# Nanobody substitutions against a DUF2513 protein

Target, a DUF2513 domain-containing protein from Pseudomonadota: MRRDPDLEREILLAIESYDGEAAPGYANLGDLGAARIQVNYQVRLLDEAGLIFAVDAETMGDRFAMLPIRLTMAGHEYLDTIRDEEVWRRTKEGARAVGSFSLATLGALARGLVREKIRKHTGVEVDL

Starting nanobody: EVQLVESGGGLVQAGGSLRLSCVASGIDNDLSFMAWYRQPPGNERDWVATIFEDETFYADSVKGRFTVSRDNAKNTLYLQMNSLEPEDTATYYCWDLFEDIWGQGTLVTVSS

Folding the sequences together gives this model.
């Protein structure tokens, strides 16, 4: 089972957009266009990475299952860097050109791209 | 106008060396993320080497033979290619991540 950085981003967006009105206390991810086991696997990895808070819900019939509760602060900060579609596309191009799709690499590239966008359009140098 | 222009390609015998140059104009990002790609005849464009700030990265097929470097005073990216093999025959392109632009390419032909 492989990491899927695009699916991971969609999961973070889905958790963020869930308003939490329903009684269950966990985010409903809806249809993300991927197999359930794949979604479960990415949710588990995102929890292990500390980007979300989730609780174990694995059963014999539902491997890797987790109930995503919310984004952590680290999850919000990471999502803010990769939220923009153009930034995300370029982040993946940079990740490919350095041979790493680690969360640390993706974050560093995305922050660099956001920083350059701000500098180019405002003249203000920011430290992200 | 933002532009990248490659030069230094040519015909070389196997075992030989070439140095490619990529001159950037209209770019003010200190060339902090630049890469070399190559497109062999009839194939897709493949990644070769990257310079990101002060770090360099290489495809396994060129590691130890190719060296990427940059001269910010001249706004130029270099690719030193040593121990060239016929499989290195391709059009070589430079790419700037932050501007998302490509050069026109320079052809390298390695004869056996």

The site is a helical surface where target G94, A97, V98, A108, L109, G112 and L113 form a largely nonpolar patch. Its charged residues include R89, R90, E93, E116, R119 and K120.

All structures and binding outcomes here come from computation, not experiment. Numbering is sequential along each chain, without an antibody scheme. Each round modifies the reference, the best nanobody so far.

## Round 1

Q: Binder T50, in CDR2, rests against target A97 and hydrogen-bonds to its backbone. What does T50V do?

A: It is predicted to impair binding and is dropped. No reliable pose emerges, but valine lacks the hydroxyl needed for that bond, a plausible cause.

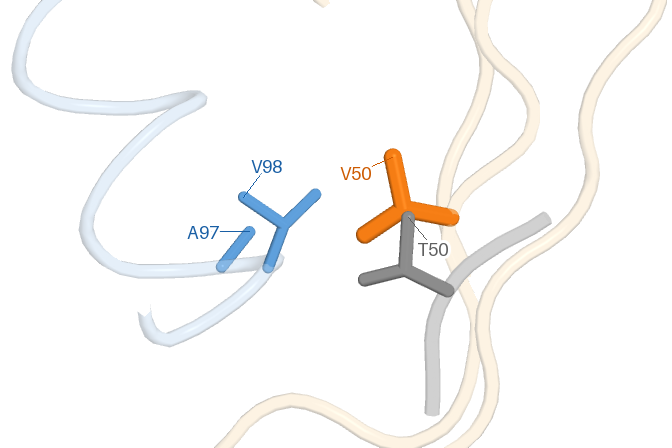
T50V beside target A97 and V98, with the old side chain gray, the new one orange and target residues blue. In every panel, a dashed line is a polar contact in that particular model; only those that persist from model to model count as bonds in the text.

## Round 2

Q: Binder W95, in CDR3, lies against target E93. How does W95K fare?

A: It underperforms in silico, so W95 stays. The pose is uncertain; a possible charge pair apparently cannot replace the broad ring.

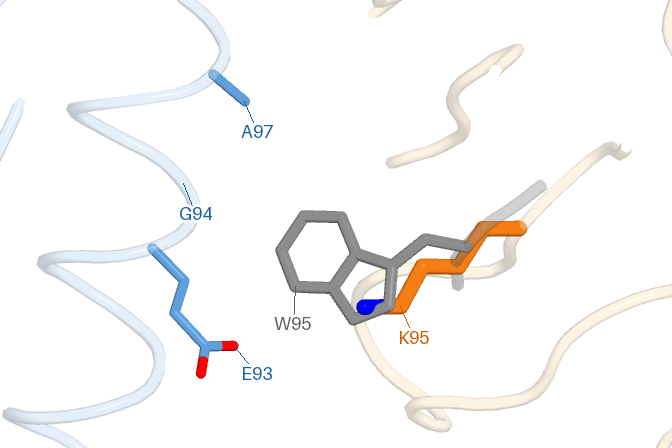
W95K with target E93, G94 and A97.

## Round 3

Q: Binder E99, in CDR3, forms a salt bridge with target K120. What follows from E99D?

A: Predicted binding is reduced, and E99 remains. The variant cannot be placed reliably. Aspartate keeps the charge but is shorter, suggesting that reach matters.

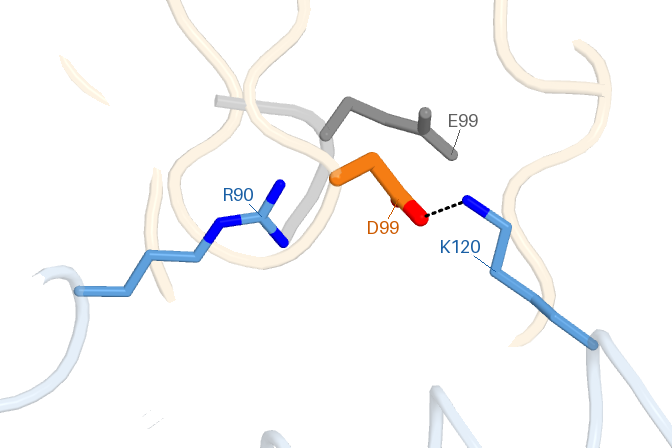
E99D with target R90 and K120.

## Round 4

Q: Binder F57, in CDR2, touches target V98. How does F57L compare?

A: It is disfavored by the calculation and set aside. Its contacts are unresolved, though leucine may cover the valine less well than a flat ring.

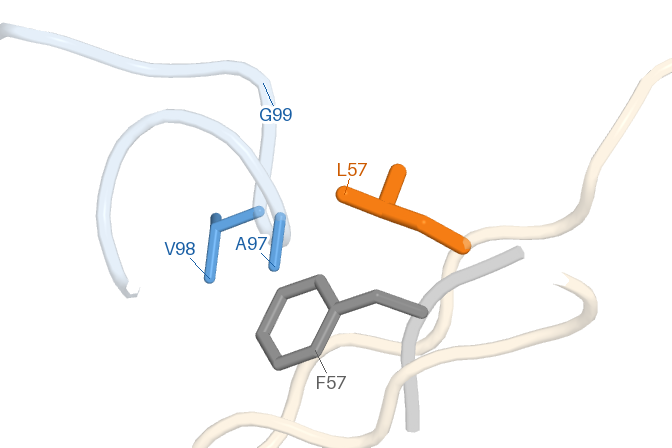
F57L near target A97, V98 and G99.

## Round 5

Q: Binder F98, in CDR3, meets target G112, L113 and E116, while its backbone hydrogen-bonds to target R90. What does F98Y do?

A: It is predicted to improve binding and becomes the reference. Tyrosine keeps the same contacts, while binder D28 loses its salt bridge to target R119. The contacts do not explain the gain.

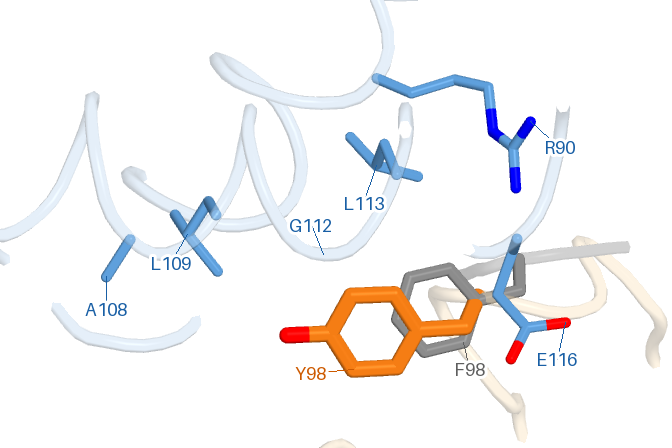
F98Y among target R90, G112, L113 and E116.

## Round 6

Q: W95Y puts a smaller aromatic where the binder's tryptophan meets target E93. What happens?

A: Predicted binding is much weaker, so W95 is kept. No dependable pose results. Together with W95K, this suggests a need for tryptophan's size or shape.

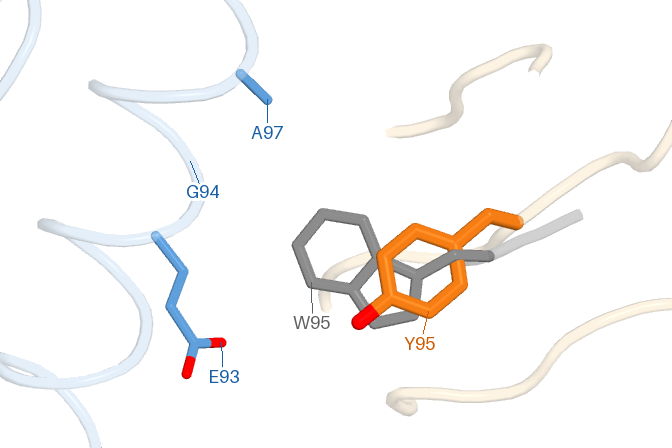
W95Y beside target E93, G94 and A97.

## Round 7

Q: Binder E99 now pairs with target R119 and K120, close to the like-charged target E116. How does E99W fare?

A: It underperforms badly in silico and is discarded. Its placement is unclear, but a neutral ring cannot form salt bridges, which probably outweighs any relief from repulsion.

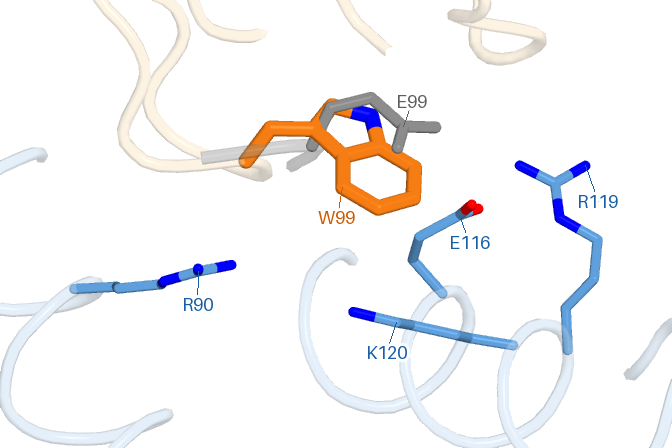
E99W with target R90, E116, R119 and K120.

## Round 8

Q: Binder F33, in CDR1, covers target G94, A97, V98 and L109. What is the effect of F33Y?

A: Predicted binding is sharply reduced, and F33 stays. There is no trustworthy pose to inspect; the added hydroxyl may be crowded or lack a partner in this nonpolar patch.

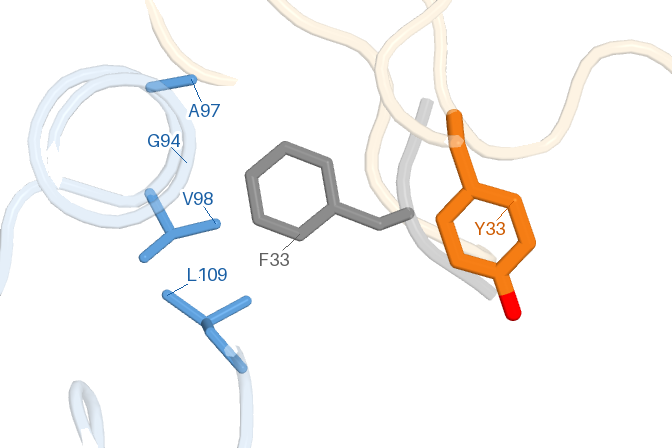
F33Y against target G94, A97, V98 and L109.

## Round 9

Q: Binder Y98 contacts target G112, L113 and E116, with its backbone bonded to target R90. What does Y98D do?

A: The calculation strongly disfavors it, so Y98 remains. The geometry is unresolved, but aspartate removes the ring and could repel target E116.

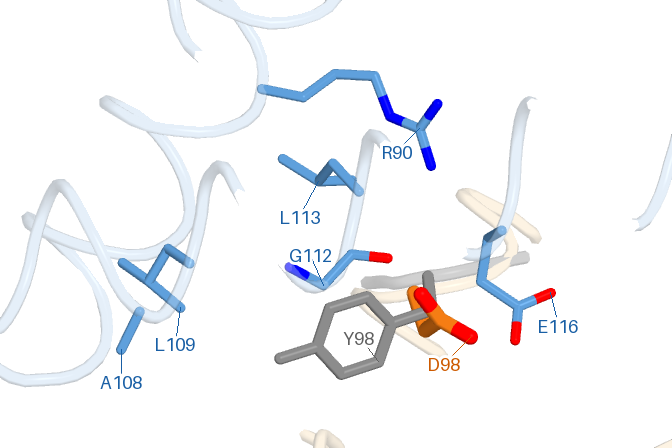
Y98D laid onto the earlier pose, with target R90, G112, L113 and E116.

## Round 10

Q: Y98R replaces the same binder ring, beside target G112, L113 and E116, with a positive side chain. What happens?

A: Predicted binding is far weaker, and the reference stands. No convincing pose appears. With both charges disfavored, aromatic packing seems to matter more here than charge pairing.

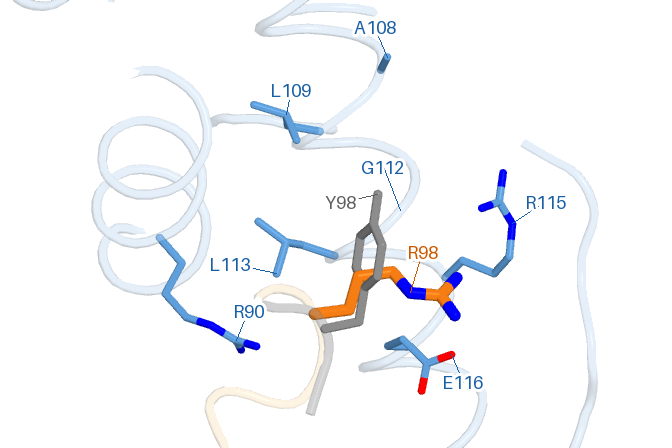
Y98R laid onto the earlier pose, with target G112, L113, R115 and E116.

## Round 11

Q: Binder E99 still bridges to target R119 and K120. How does E99P compare?

A: It is predicted to impair binding severely and is dropped. The pose is in doubt. Proline removes the charge and restricts the backbone, and either could contribute.

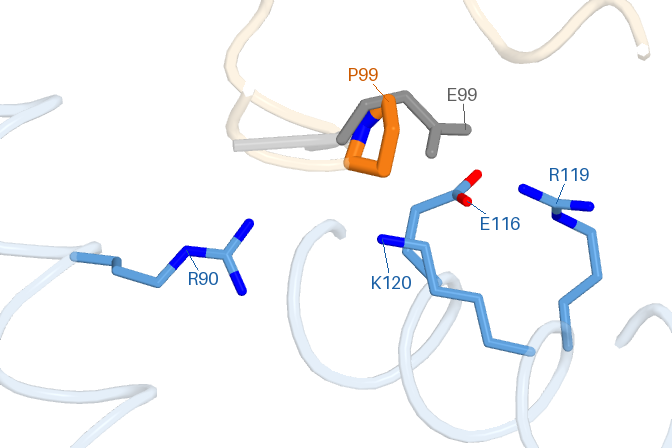
E99P laid onto the earlier pose, with target R90, E116, R119 and K120.

## Round 12

Q: F57Y adds a hydroxyl to the binder ring touching target V98. What is the result?

A: Predicted binding is essentially unchanged, and the reference keeps F57. Tyrosine makes the same contact. Given F57L, the ring is probably the useful feature.

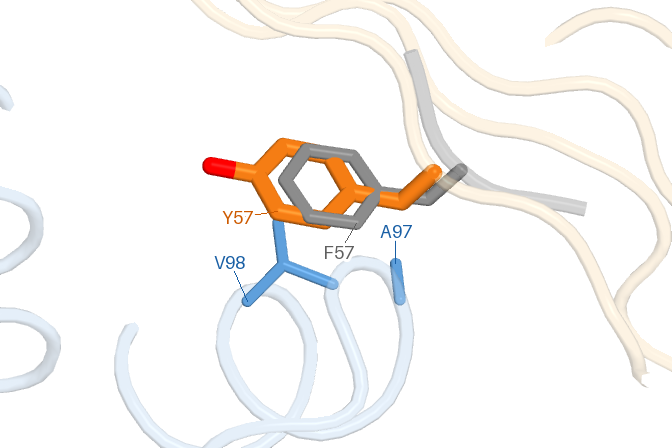
F57Y beside target A97 and V98.

## Round 13

Q: Binder L97, in CDR3, lies against target R90 and G94, its backbone hydrogen-bonded to that arginine. How does L97Y fare?

A: It far outperforms the reference in silico and is carried forward. Tyrosine keeps those contacts, reaches target E93 and L113, and adds a hydrogen bond to the backbone of target R90. A larger ring with an anchored hydroxyl likely explains the gain.

Contacts shift elsewhere too: binder D28 regains its salt bridge, while the binder's framework W47 loses its hydrogen bond to target A97.

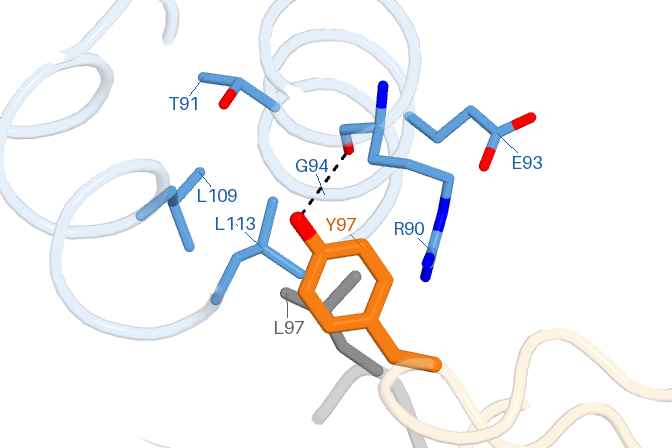
L97Y among target R90, E93, G94 and L113.

## Round 14

Q: In this reference, binder E99 pairs only with target K120. What does E99R do?

A: Predicted binding is weaker, so E99 stays. Arginine touches target E116, but loses the salt bridge and sits near the positive target R119. Charge mismatch is the likely cost.

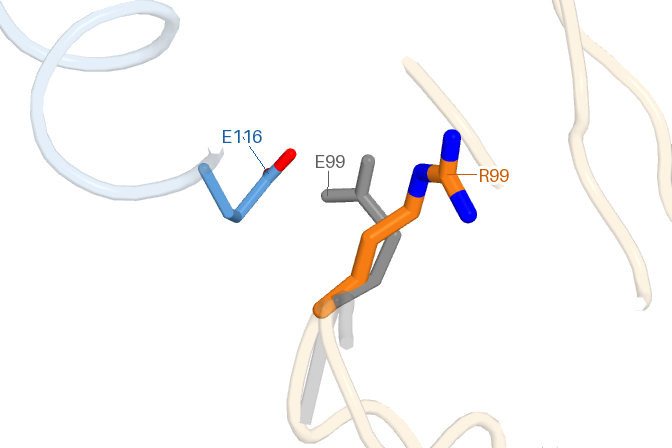
E99R near target E116, with the old binder laid onto the new pose.

## Round 15

Q: Binder N29, in CDR1, only grazes target E116 and R119. What follows from N29L?

A: It is strongly disfavored by the calculation and set aside. Leucine makes no lasting target contact, and neighboring binder D28 loses its salt bridge. Asparagine may therefore act indirectly, by supporting the loop's shape.

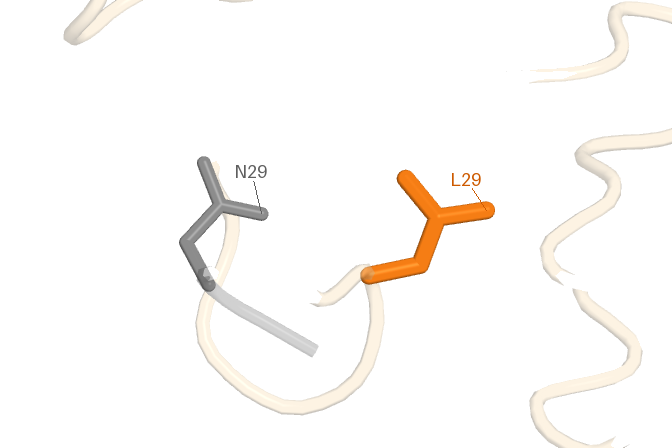
N29L with the old binder laid onto the new pose and no target residue close enough to draw.

## Round 16

Q: Binder D28, in CDR1, forms a salt bridge with target R119 near the like-charged target E116. How does D28Y compare?

A: Predicted binding is greatly reduced, and D28 remains. Tyrosine leans on target R119 without pairing charges. That loss probably matters, even though binder E99 picks up a bridge to the same arginine.

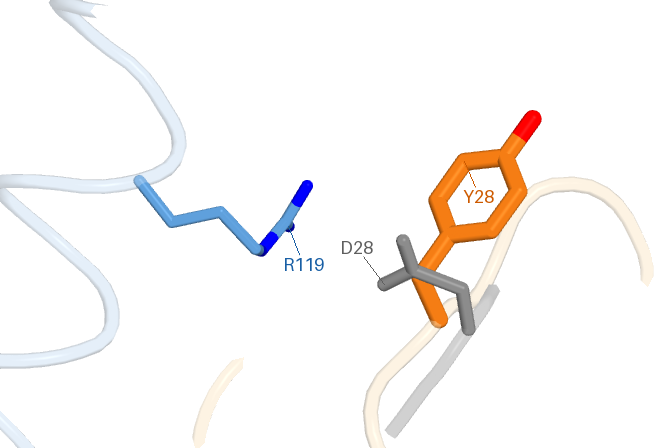
D28Y beside target R119, with the old binder laid onto the new pose.

## Round 17

Q: Binder Y97 hydrogen-bonds twice with target R90 and also touches target E93, G94 and L113. What does Y97E do?

A: It underperforms by a wide margin in silico, so Y97 is kept. Glutamate retains only the bond from its own backbone and the contact with target L113. Lost packing and repulsion from nearby target E93 are likely causes.

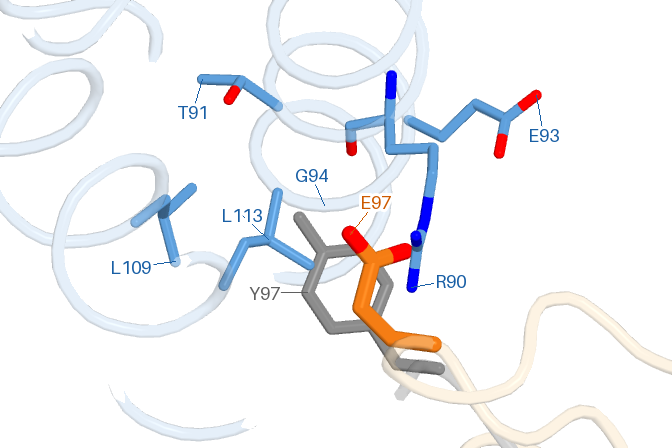
Y97E among target R90, E93, G94 and L113.

## Round 18

Q: Binder Y98 now rests only against target E116. What is the effect of Y98W?

A: Predicted binding is about the same, and Y98 stays. Tryptophan also reaches target L109, G112 and L113, while the salt bridge to target R119 passes from binder D28 to binder E99. Shifts elsewhere may offset the extra packing.

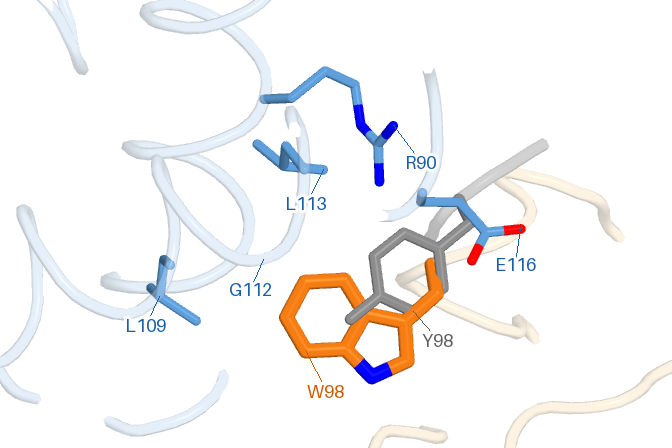
Y98W with target L109, G112, L113 and E116.

## Round 19

Q: Binder F52, in CDR2, currently touches target V98. How does F52W fare?

A: Predicted binding is stronger, making this the reference. Tryptophan spans target V98, A108 and L109, and binder W47 recovers its hydrogen bond to the backbone of target A97. The larger ring probably covers the nonpolar patch more fully.

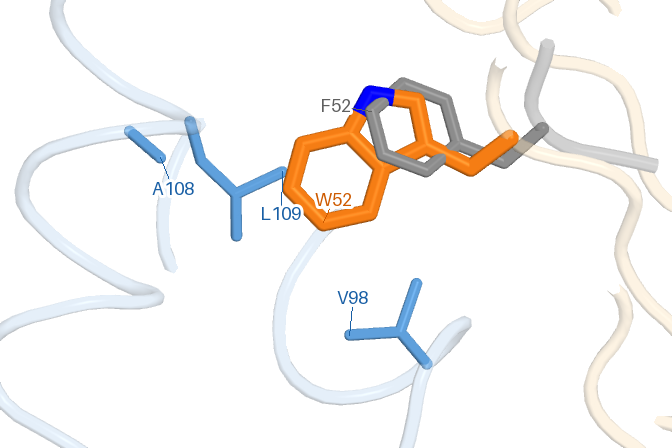
F52W against target V98, A108 and L109.

## What this target wants

The best design carries F52W+L97Y+F98Y. Its modelled interface is confident, and its predicted binding is far stronger than the starting nanobody's.

Final sequence: EVQLVESGGGLVQAGGSLRLSCVASGIDNDLSFMAWYRQPPGNERDWVATIWEDETFYADSVKGRFTVSRDNAKNTLYLQMNSLEPEDTATYYCWDYYEDIWGQGTLVTVSS

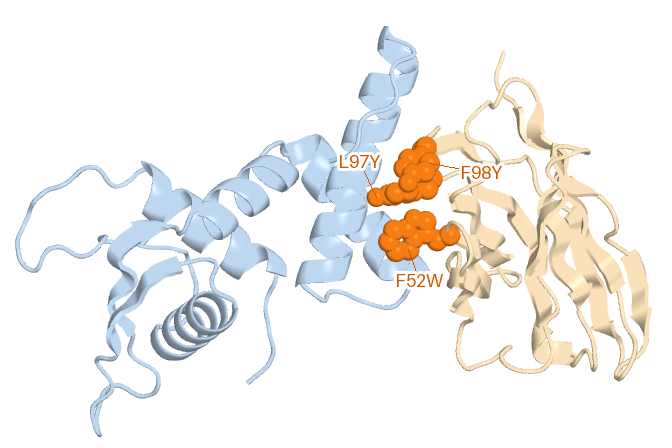
The final complex, with the target pale blue, the binder pale orange and the side chains of F52W+L97Y+F98Y as orange spheres.

The predictions favor an aromatic binder surface, with each ring suited to its position. Binder F33 and W52 cover the patch around target V98 and L109, W95 meets target E93, and Y97 combines packing with hydrogen bonds to target R90. Binder position 57 accepts phenylalanine or tyrosine, and 98 does about equally well with tyrosine or tryptophan.

Around these rings, they favor the hydroxyl of binder T50 near the backbone of target A97, and acidic binder D28 and E99 facing target R119 and K120. Binder W47 and D100 also contact the target, at A97 and R90 respectively, but no substitution tests them.

On the binder, the calculations argue against swapping the rings at 95, 97 or 98 for charged residues, adding a hydroxyl at 33, or removing the ring at 57. They also disfavor losing the acid at 28 or 99, shortening E99, and placing leucine at 29, even though N29 hardly meets the target.